# Designing a nanobody against a bacterial nucleotidyl transferase domain protein

The target is a polymerase nucleotidyl transferase domain-containing protein from bacteria.

Target sequence: MTIRSLSQSKKFKNLLKVYRVKRLALFGSYAAGKPEKRSDVDFLVEFEPEADLLDQVGLQQDLERFLKKKVDVVTPNSLSKYFRDDVLRKAVYL

Starting nanobody, numbered sequentially rather than by an antibody scheme: QVQLVESVGGLVQPGDSLRLSCAASGPGASIYDIAWFRQVPGKEREFVSHIDSDGDTKYADSVEGRFTISRDSAKRTVYLQMNTLAPEDTAAYYCAAGLNIIDDDLRPSEFDSWGQGTLVTVSS

Folding the sequences together gives this model.
Amino acid sequence: MTIRSLSQSKKFKNLLKVYRVKRLALFGSYAAGKPEKRSDVDFLVEFEPEADLLDQVGLQQDLERFLKKKVDVVTPNSLSKYFRDDVLRKAVYL
Amino acid sequence: QVQLVESVGGLVQPGDSLRLSCAASGPGASIYDIAWFRQVPGKEREFVSHIDSDGDTKYADSVEGRFTISRDSAKRTVYLQMNTLAPEDTAAYYCAAGLNIIDDDLRPSEFDSWGQGTLVTVSS
Repeated sequence: MTIRSLSQSKKFKNLLKVYRVKRLALFGSYAAGKPEKRSDVDFLVEFEPEADLLDQVGLQQDLERFLKKKVDVVTPNSLSKYFRDDVLRKAVYL
Repeated sequence: QVQLVESVGGLVQPGDSLRLSCAASGPGASIYDIAWFRQVPGKEREFVSHIDSDGDTKYADSVEGRFTISRDSAKRTVYLQMNTLAPEDTAAYYCAAGLNIIDDDLRPSEFDSWGQGTLVTVSS
């Protein structure tokens, strides 16, 4: 199972529901299709309104367990305004 | 993180039955795969049985037909029903939890959380 095919995984979808994820996209090297061996998997995550910081931390931890790779979870509002438009333009929604 | 607590084991006679439980708590406990392993002193942990979050089961050849793994409707407690016990089943039994476990990866290193273990002794 490739990172880009995660949307086909029932276990992955259930994990997103546990942490109140509304929708999720790849950005960074995995969105570009050119990850290096030790590249982090960068996720841009929109949470449901009732989600809190524990949901974000828990999601990152369980995604790392699920993928067996280092994961970053960021929200659109946490992106630097200098990079936000570029990241959003290149994001690959799952 | 998922935390796991096994039930108390026991001392039984050959041919007896015993039921172990593994209670899982924490965020998303219901989506974790749960497996049972067992260990005799001086040997590596041996796979016994596995149940995934969808309820699909797998057994080691040595226990298939005698042991049954099941999960409650809330998916927070997993049971191991051990029937027709023999002295060879004497071991410390551990439950373990992992995400995204596939049948070829039923090794202890693939599981992220472990119970403390419980001793089952089948007298000879």

Every structure and every shift in binding described here comes from computation, not from measurement.

## CDR3 and CDR1 against the target's helices

Problem: In the starting design, the first baseline, Leu99 of the binder's CDR3 loop rests against target Asp62, Arg65 and Phe66. Will the target be bound less tightly after Leu99Ile?

Solution: Yes, less tightly, by prediction, and the variant cannot be placed reliably on the target. Isoleucine branches closer to the backbone, which may fit less well in the interface as it stands. Leu99 stays.

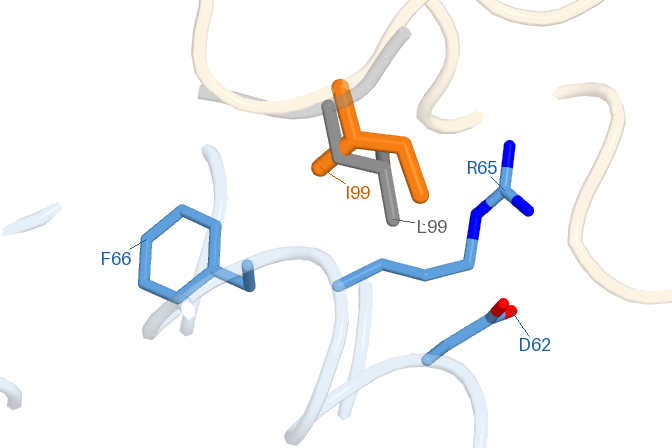
Leu99Ile beside Asp62, Arg65 and Phe66, with the old side chain gray, the new one orange and target residues blue. In every panel, a dashed line is a polar contact in that particular model; only those that persist from model to model count as bonds in the text.

Problem: Gly28 in CDR1 only grazes target Val18. The claim is that Gly28Ala would impair recognition of the target. True?

Solution: Not true; predicted recognition improves greatly, and this variant becomes the baseline. Ala28 meets target Tyr19, and the backbone of binder Leu99 gains a hydrogen bond to target Lys11. The added methyl group probably fills a small gap and may also steady the loop.

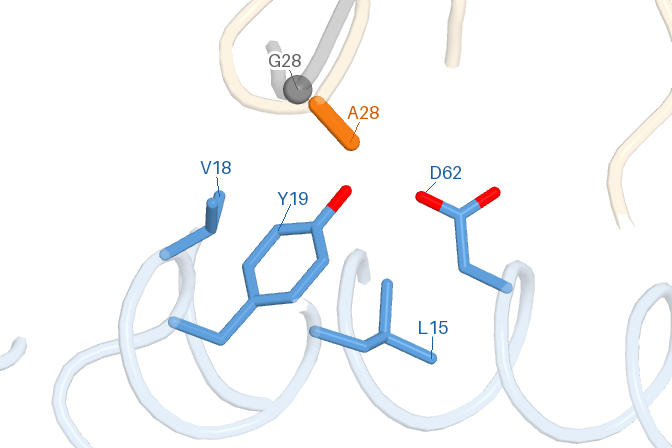
Gly28Ala with target Leu15, Val18, Tyr19 and Asp62.

Problem: Binder Leu99 now touches target Asp62 and Phe66, besides its backbone bond to Lys11. Would you expect Leu99Phe to loosen the binder's hold?

Solution: Yes, the modelled hold loosens sharply, and no dependable bound arrangement emerges. A rigid aromatic ring may be too bulky for the space that leucine occupies. The change is dropped.

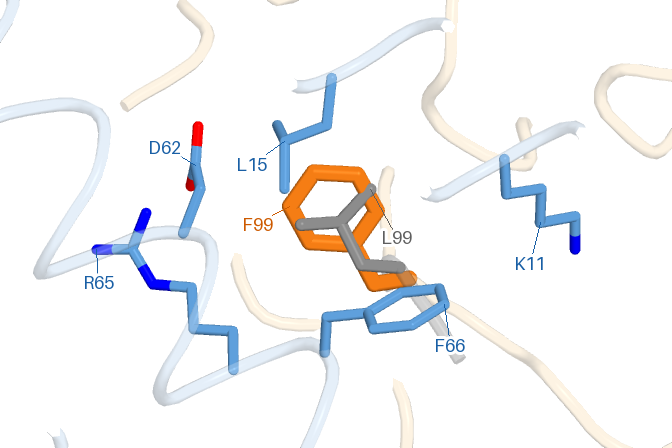
Leu99Phe among target Lys11, Leu15, Asp62, Arg65 and Phe66.

Problem: Ile31 in CDR1 lies against target Asn14 and Leu15. Would ordering Ile31Asp give me a better binder than I have now?

Solution: No, a far worse one is predicted, with its position on the target uncertain. A likely cost is stripping water from a charged group to set it against nonpolar Leu15. The baseline stands.

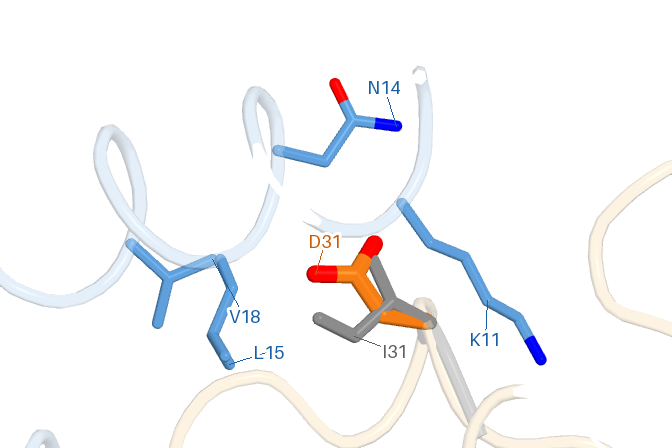
Ile31Asp, laid onto the earlier design's pose, with target Lys11, Asn14, Leu15 and Val18.

## Around the target's Lys11, Asp62 and Arg65

Problem: Tyr32 in CDR1 leans on target Asp62 and hydrogen-bonds to it. Will the target be bound less tightly after Tyr32Arg?

Solution: No, about equally tightly in the model, so Tyr32 stays. Arg32 forms a salt bridge with Asp62 but sits near the like charge of target Arg65. Among other shifts, binder Asp52 gains a bridge to target Lys11, while binder Asp33 and Asp54 lose theirs to Lys11 and Lys10. Gains and losses appear to cancel.

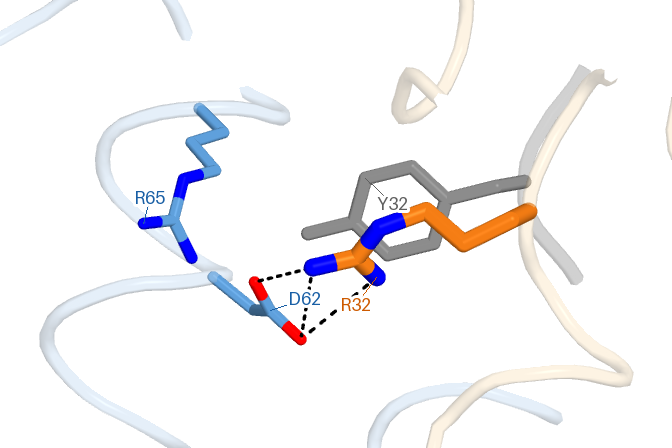
Tyr32Arg beside target Asp62 and Arg65.

Problem: Ser53 in CDR2 makes only glancing contact with target Lys11. Is it true that Ser53Arg would impair recognition?

Solution: True, computed recognition is severely impaired, and the change is discarded. There is no trustworthy complex to inspect, but a long, positive side chain could crowd this spot and repel Lys11.

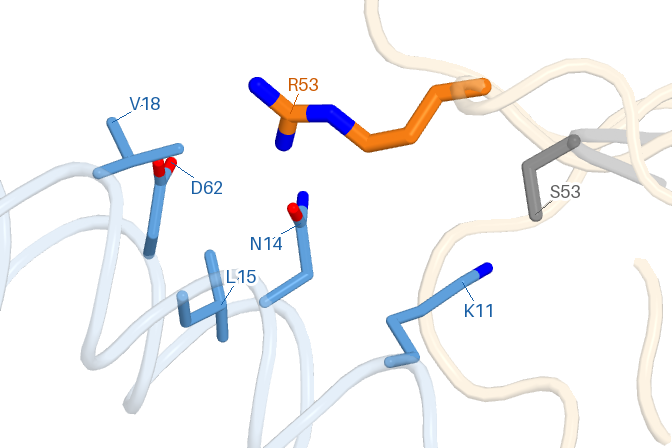
Ser53Arg with target Lys11, Asn14, Leu15, Val18 and Asp62.

Problem: Leu99 in CDR3 still contacts target Lys11, Asp62 and Phe66. Would you expect Leu99Tyr to loosen the hold on the target?

Solution: Yes, the predicted hold is much looser, with no clear placement of the binder. Tyrosine fares like phenylalanine despite its hydroxyl, which suggests that the large ring is the trouble. Leucine remains.

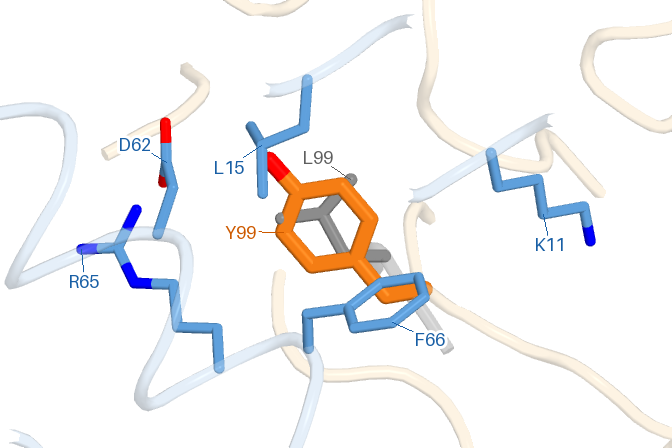
Leu99Tyr among target Lys11, Leu15, Asp62, Arg65 and Phe66.

Problem: Binder Ile31 sits on target Asn14 and Leu15. Would ordering Ile31Leu give me a better binder?

Solution: Yes, a better binder is predicted, and it becomes the baseline. Leu31 keeps both contacts and adds a backbone hydrogen bond to target Lys11. Target Arg65 also gains a hydrogen bond with binder Tyr32 and contact with binder Leu99. Reshaping the side chain while keeping it nonpolar may let the loops settle more snugly.

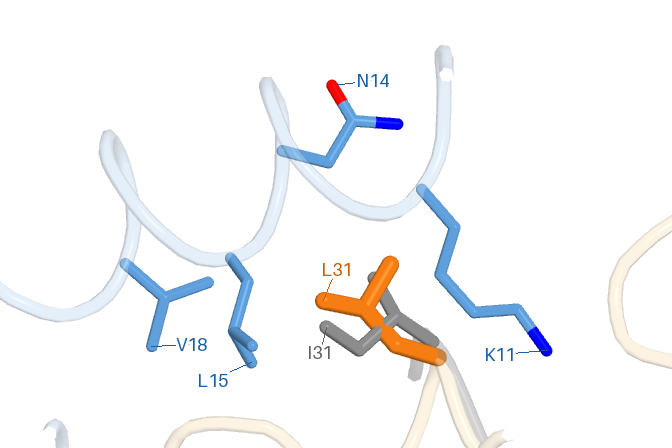
Ile31Leu beside target Lys11, Asn14, Leu15 and Val18.

Problem: Ser113 in CDR3 scarcely reaches target Arg65. Will the target be bound less tightly after Ser113Asp?

Solution: No, more tightly, by prediction, and the change joins the baseline. Asp113 forms a salt bridge with Arg65. Elsewhere, binder Gln1 gains a backbone hydrogen bond to target Asp62, and binder Asn100 settles against target Lys68. Turning a marginal contact into a pair of opposite charges is the likeliest source of the gain.

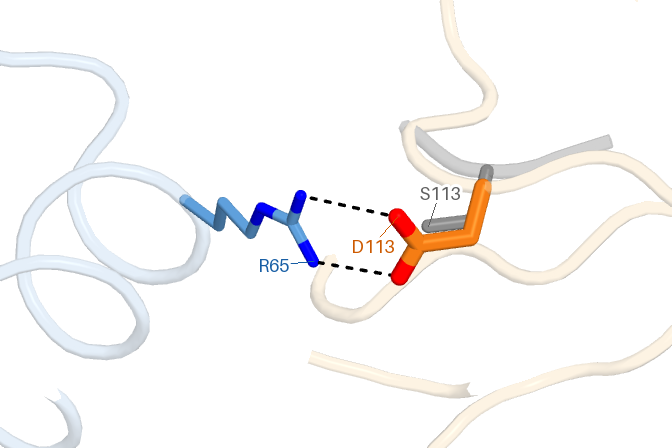
Ser113Asp next to target Arg65.

## Around the target's Val18, Tyr19 and Phe66

Problem: Ala28 in CDR1 touches target Tyr19. The claim is that the reversal Ala28Gly would impair recognition. True?

Solution: True, modelled recognition is impaired, so Ala28 is kept. Glycine gives up Tyr19 and merely brushes target Val18. This supports the idea that the methyl group is useful, even with other changes in place.

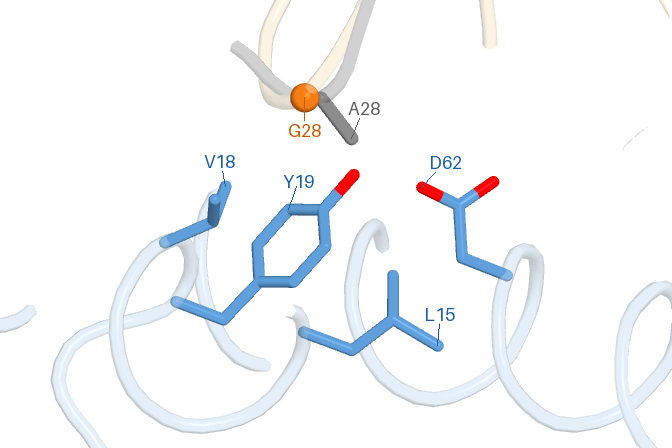
Ala28Gly with target Leu15, Val18, Tyr19 and Asp62.

Problem: Asn100 in CDR3 lies against target Phe66 and the loop residue Lys68. It hydrogen-bonds to the backbone of Phe66, and its own backbone bonds to Lys68. Would you expect Asn100Pro to loosen the hold?

Solution: Yes, the computed hold loosens greatly, and Asn100 stays. Pro100 still touches Phe66 but makes neither hydrogen bond. Proline lacks both a polar side chain and a backbone NH, and its ring restricts the loop, which probably accounts for the loss.

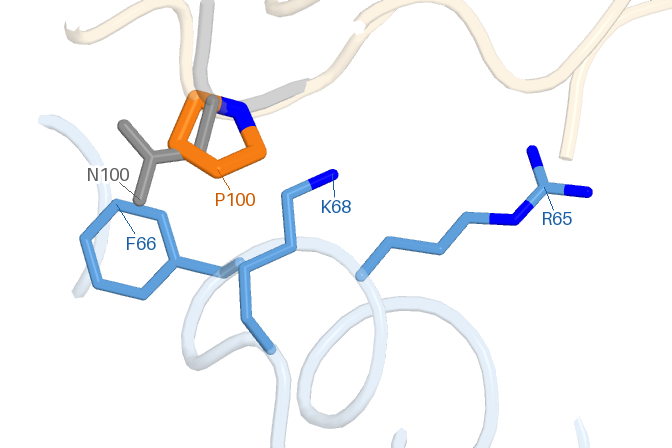
Asn100Pro beside target Arg65, Phe66 and Lys68.

Problem: Binder Leu31 contacts target Asn14 and Leu15, and its backbone bonds to Lys11. Would ordering Leu31Val improve on the binder I have?

Solution: No, the prediction is a roughly equivalent binder, and Leu31 remains. Val31 loses the hydrogen bond but touches target Lys11, Asn14, Leu15 and Val18, while binder Leu99 loses its packing against Lys11 and Arg65. Valine's wider contact may compensate. Since valine branches like isoleucine, branching alone cannot explain leucine's earlier advantage.

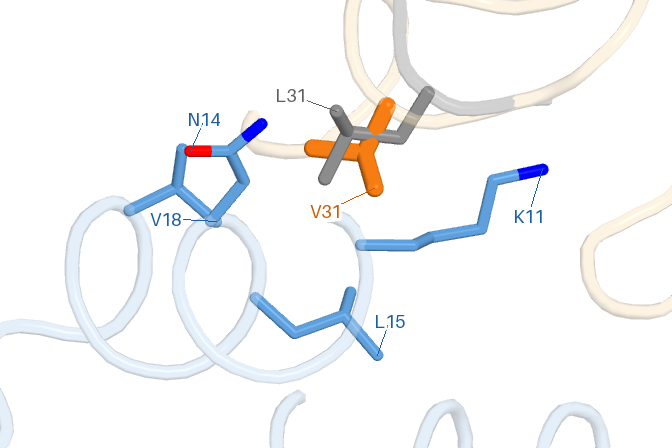
Leu31Val with target Lys11, Asn14, Leu15 and Val18.

Problem: Binder Ala28 rests on target Tyr19. Will the target be bound less tightly after Ala28Val?

Solution: Yes, less tightly in the model, so alanine stays. Val28 reaches both Val18 and Tyr19, but binder Pro27, Leu99 and Asn100 lose their packing against target Tyr19, Lys11 and Lys68, respectively. The extra bulk seems to gain local contact at the expense of the wider fit.

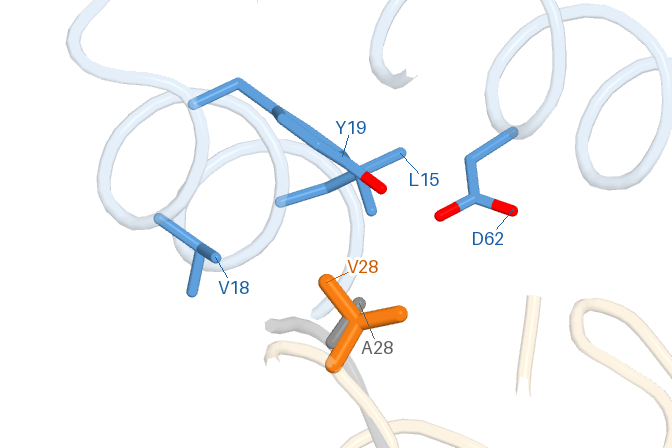
Ala28Val among target Leu15, Val18, Tyr19 and Asp62.

## Contacts across the three CDR loops

Problem: Ser53 in CDR2 lies just within reach of target Lys11. Is it true that Ser53Asn would impair recognition?

Solution: Not true; predicted recognition stays about steady, and the baseline keeps serine. Asn53 makes fuller contact with Lys11 to no evident benefit. A modest, neutral side chain seems to be tolerated where arginine is not.

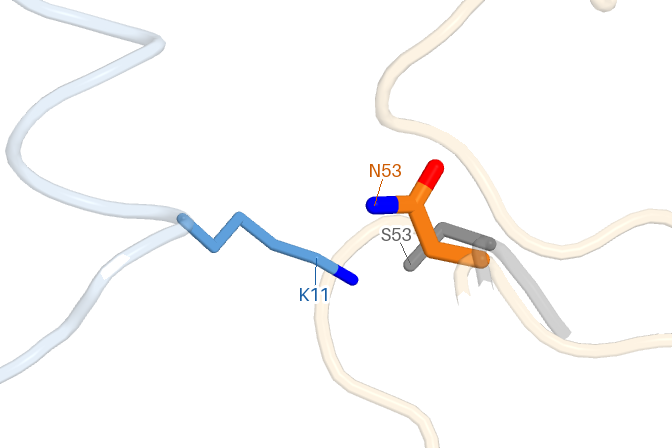
Ser53Asn next to target Lys11.

Problem: Tyr32 in CDR1 presses on target Asp62 and hydrogen-bonds to both Asp62 and Arg65. Would you expect Tyr32Leu to loosen the hold?

Solution: Yes, the predicted hold is far looser, and tyrosine is retained. Leu32 finds no consistent contact. Binder Gln1 loses its bonds to target Gln61 and Asp62, and binder Ala28 leaves target Tyr19, although binder Asp112 gains a salt bridge with target Lys68. Given that arginine is tolerated, this position probably needs reach and a polar tip.

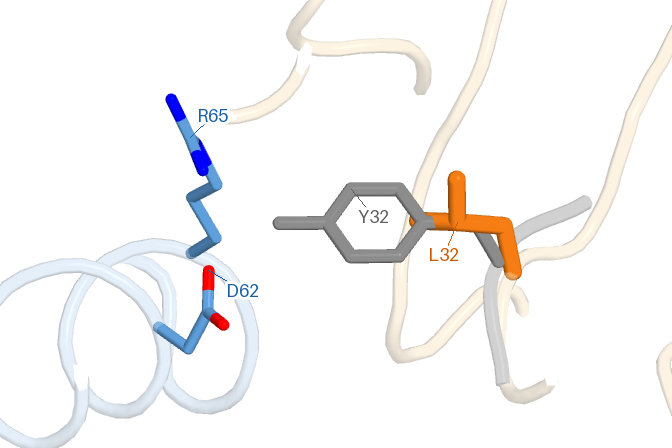
Tyr32Leu beside target Asp62 and Arg65.

Problem: Pro27 in CDR1 sits against target Tyr19. Would ordering Pro27Tyr give me a better binder?

Solution: No, a worse one by prediction, so Pro27 stays. Tyr27 touches target Val18 and Tyr19 and hydrogen-bonds to target Asp55. However, binder Gln1 loses its bond to target Gln61, and binder Leu99 and Asn100 lose packing against target Lys11 and Lys68. Compact, rigid proline may help seat the rest of the interface.

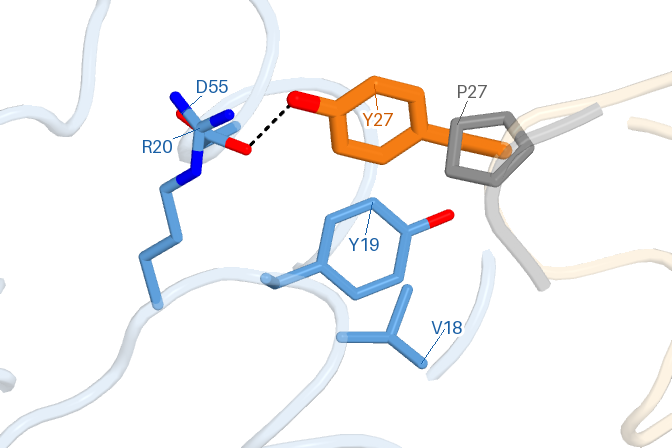
Pro27Tyr with target Val18, Tyr19, Arg20 and Asp55.

Problem: Leu99 in CDR3 now touches target Lys11, Leu15, Asp62, Arg65 and Phe66, with a backbone bond to Lys11. Will the target be bound less tightly after Leu99Ile on this baseline?

Solution: No, about equally tightly in the model, and Leu99 is kept. Ile99 preserves everything except the packing against Lys11. The same change harms the starting design, so the better-supported interface may now absorb a small difference in shape.

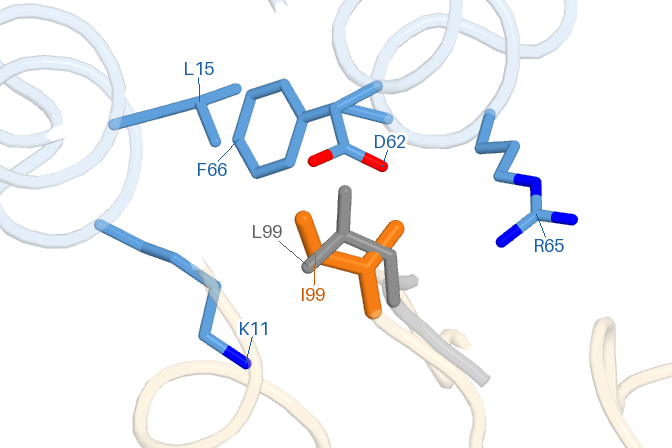
Leu99Ile among target Lys11, Leu15, Asp62, Arg65 and Phe66.

## The whole interface

The best design carries Gly28Ala/Ile31Leu/Ser113Asp. It is predicted to bind far better than the start, and its interface is modelled with confidence.

Final sequence: QVQLVESVGGLVQPGDSLRLSCAASGPAASLYDIAWFRQVPGKEREFVSHIDSDGDTKYADSVEGRFTISRDSAKRTVYLQMNTLAPEDTAAYYCAAGLNIIDDDLRPSEFDDWGQGTLVTVSS

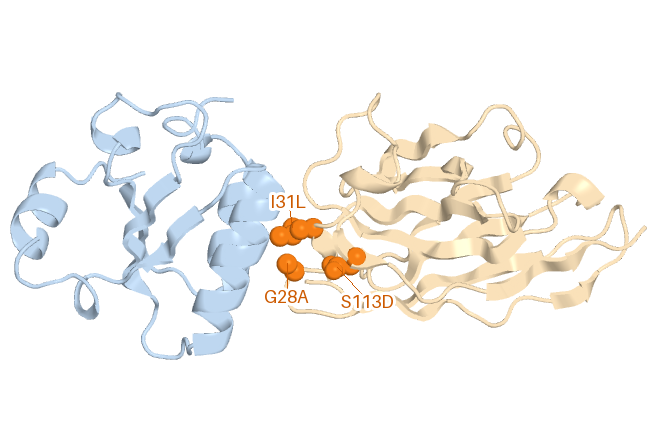
The final complex, with the target pale blue, the binder pale orange and side chains that differ from the start as orange spheres.

Along the target helix running from Lys11 to Tyr19, the predictions favor closely fitted nonpolar residues in CDR1: proline at 27, alanine rather than glycine or valine at 28, and leucine or valine at 31. Binder Asp33 adds a salt bridge to Lys11, though no variant changes that residue.

Around target Asp62, Arg65, Phe66 and Lys68, they favor an aliphatic residue at binder position 99, most dependably leucine, with polar partners around it. These are a long hydrogen-bonding side chain at 32 (tyrosine or arginine), asparagine at 100 and aspartate at 113 to pair with Arg65. Binder Gln1, Glu110 and Asp112 also contact this region but are untested.

The predictions argue against aromatic rings at 99, tyrosine at 27, aspartate at 31, leucine at 32, arginine at 53 and proline at 100. More broadly, they favor small additions that preserve the fit of both CDR1 and CDR3 over bulky ones that gain contacts locally and lose them elsewhere.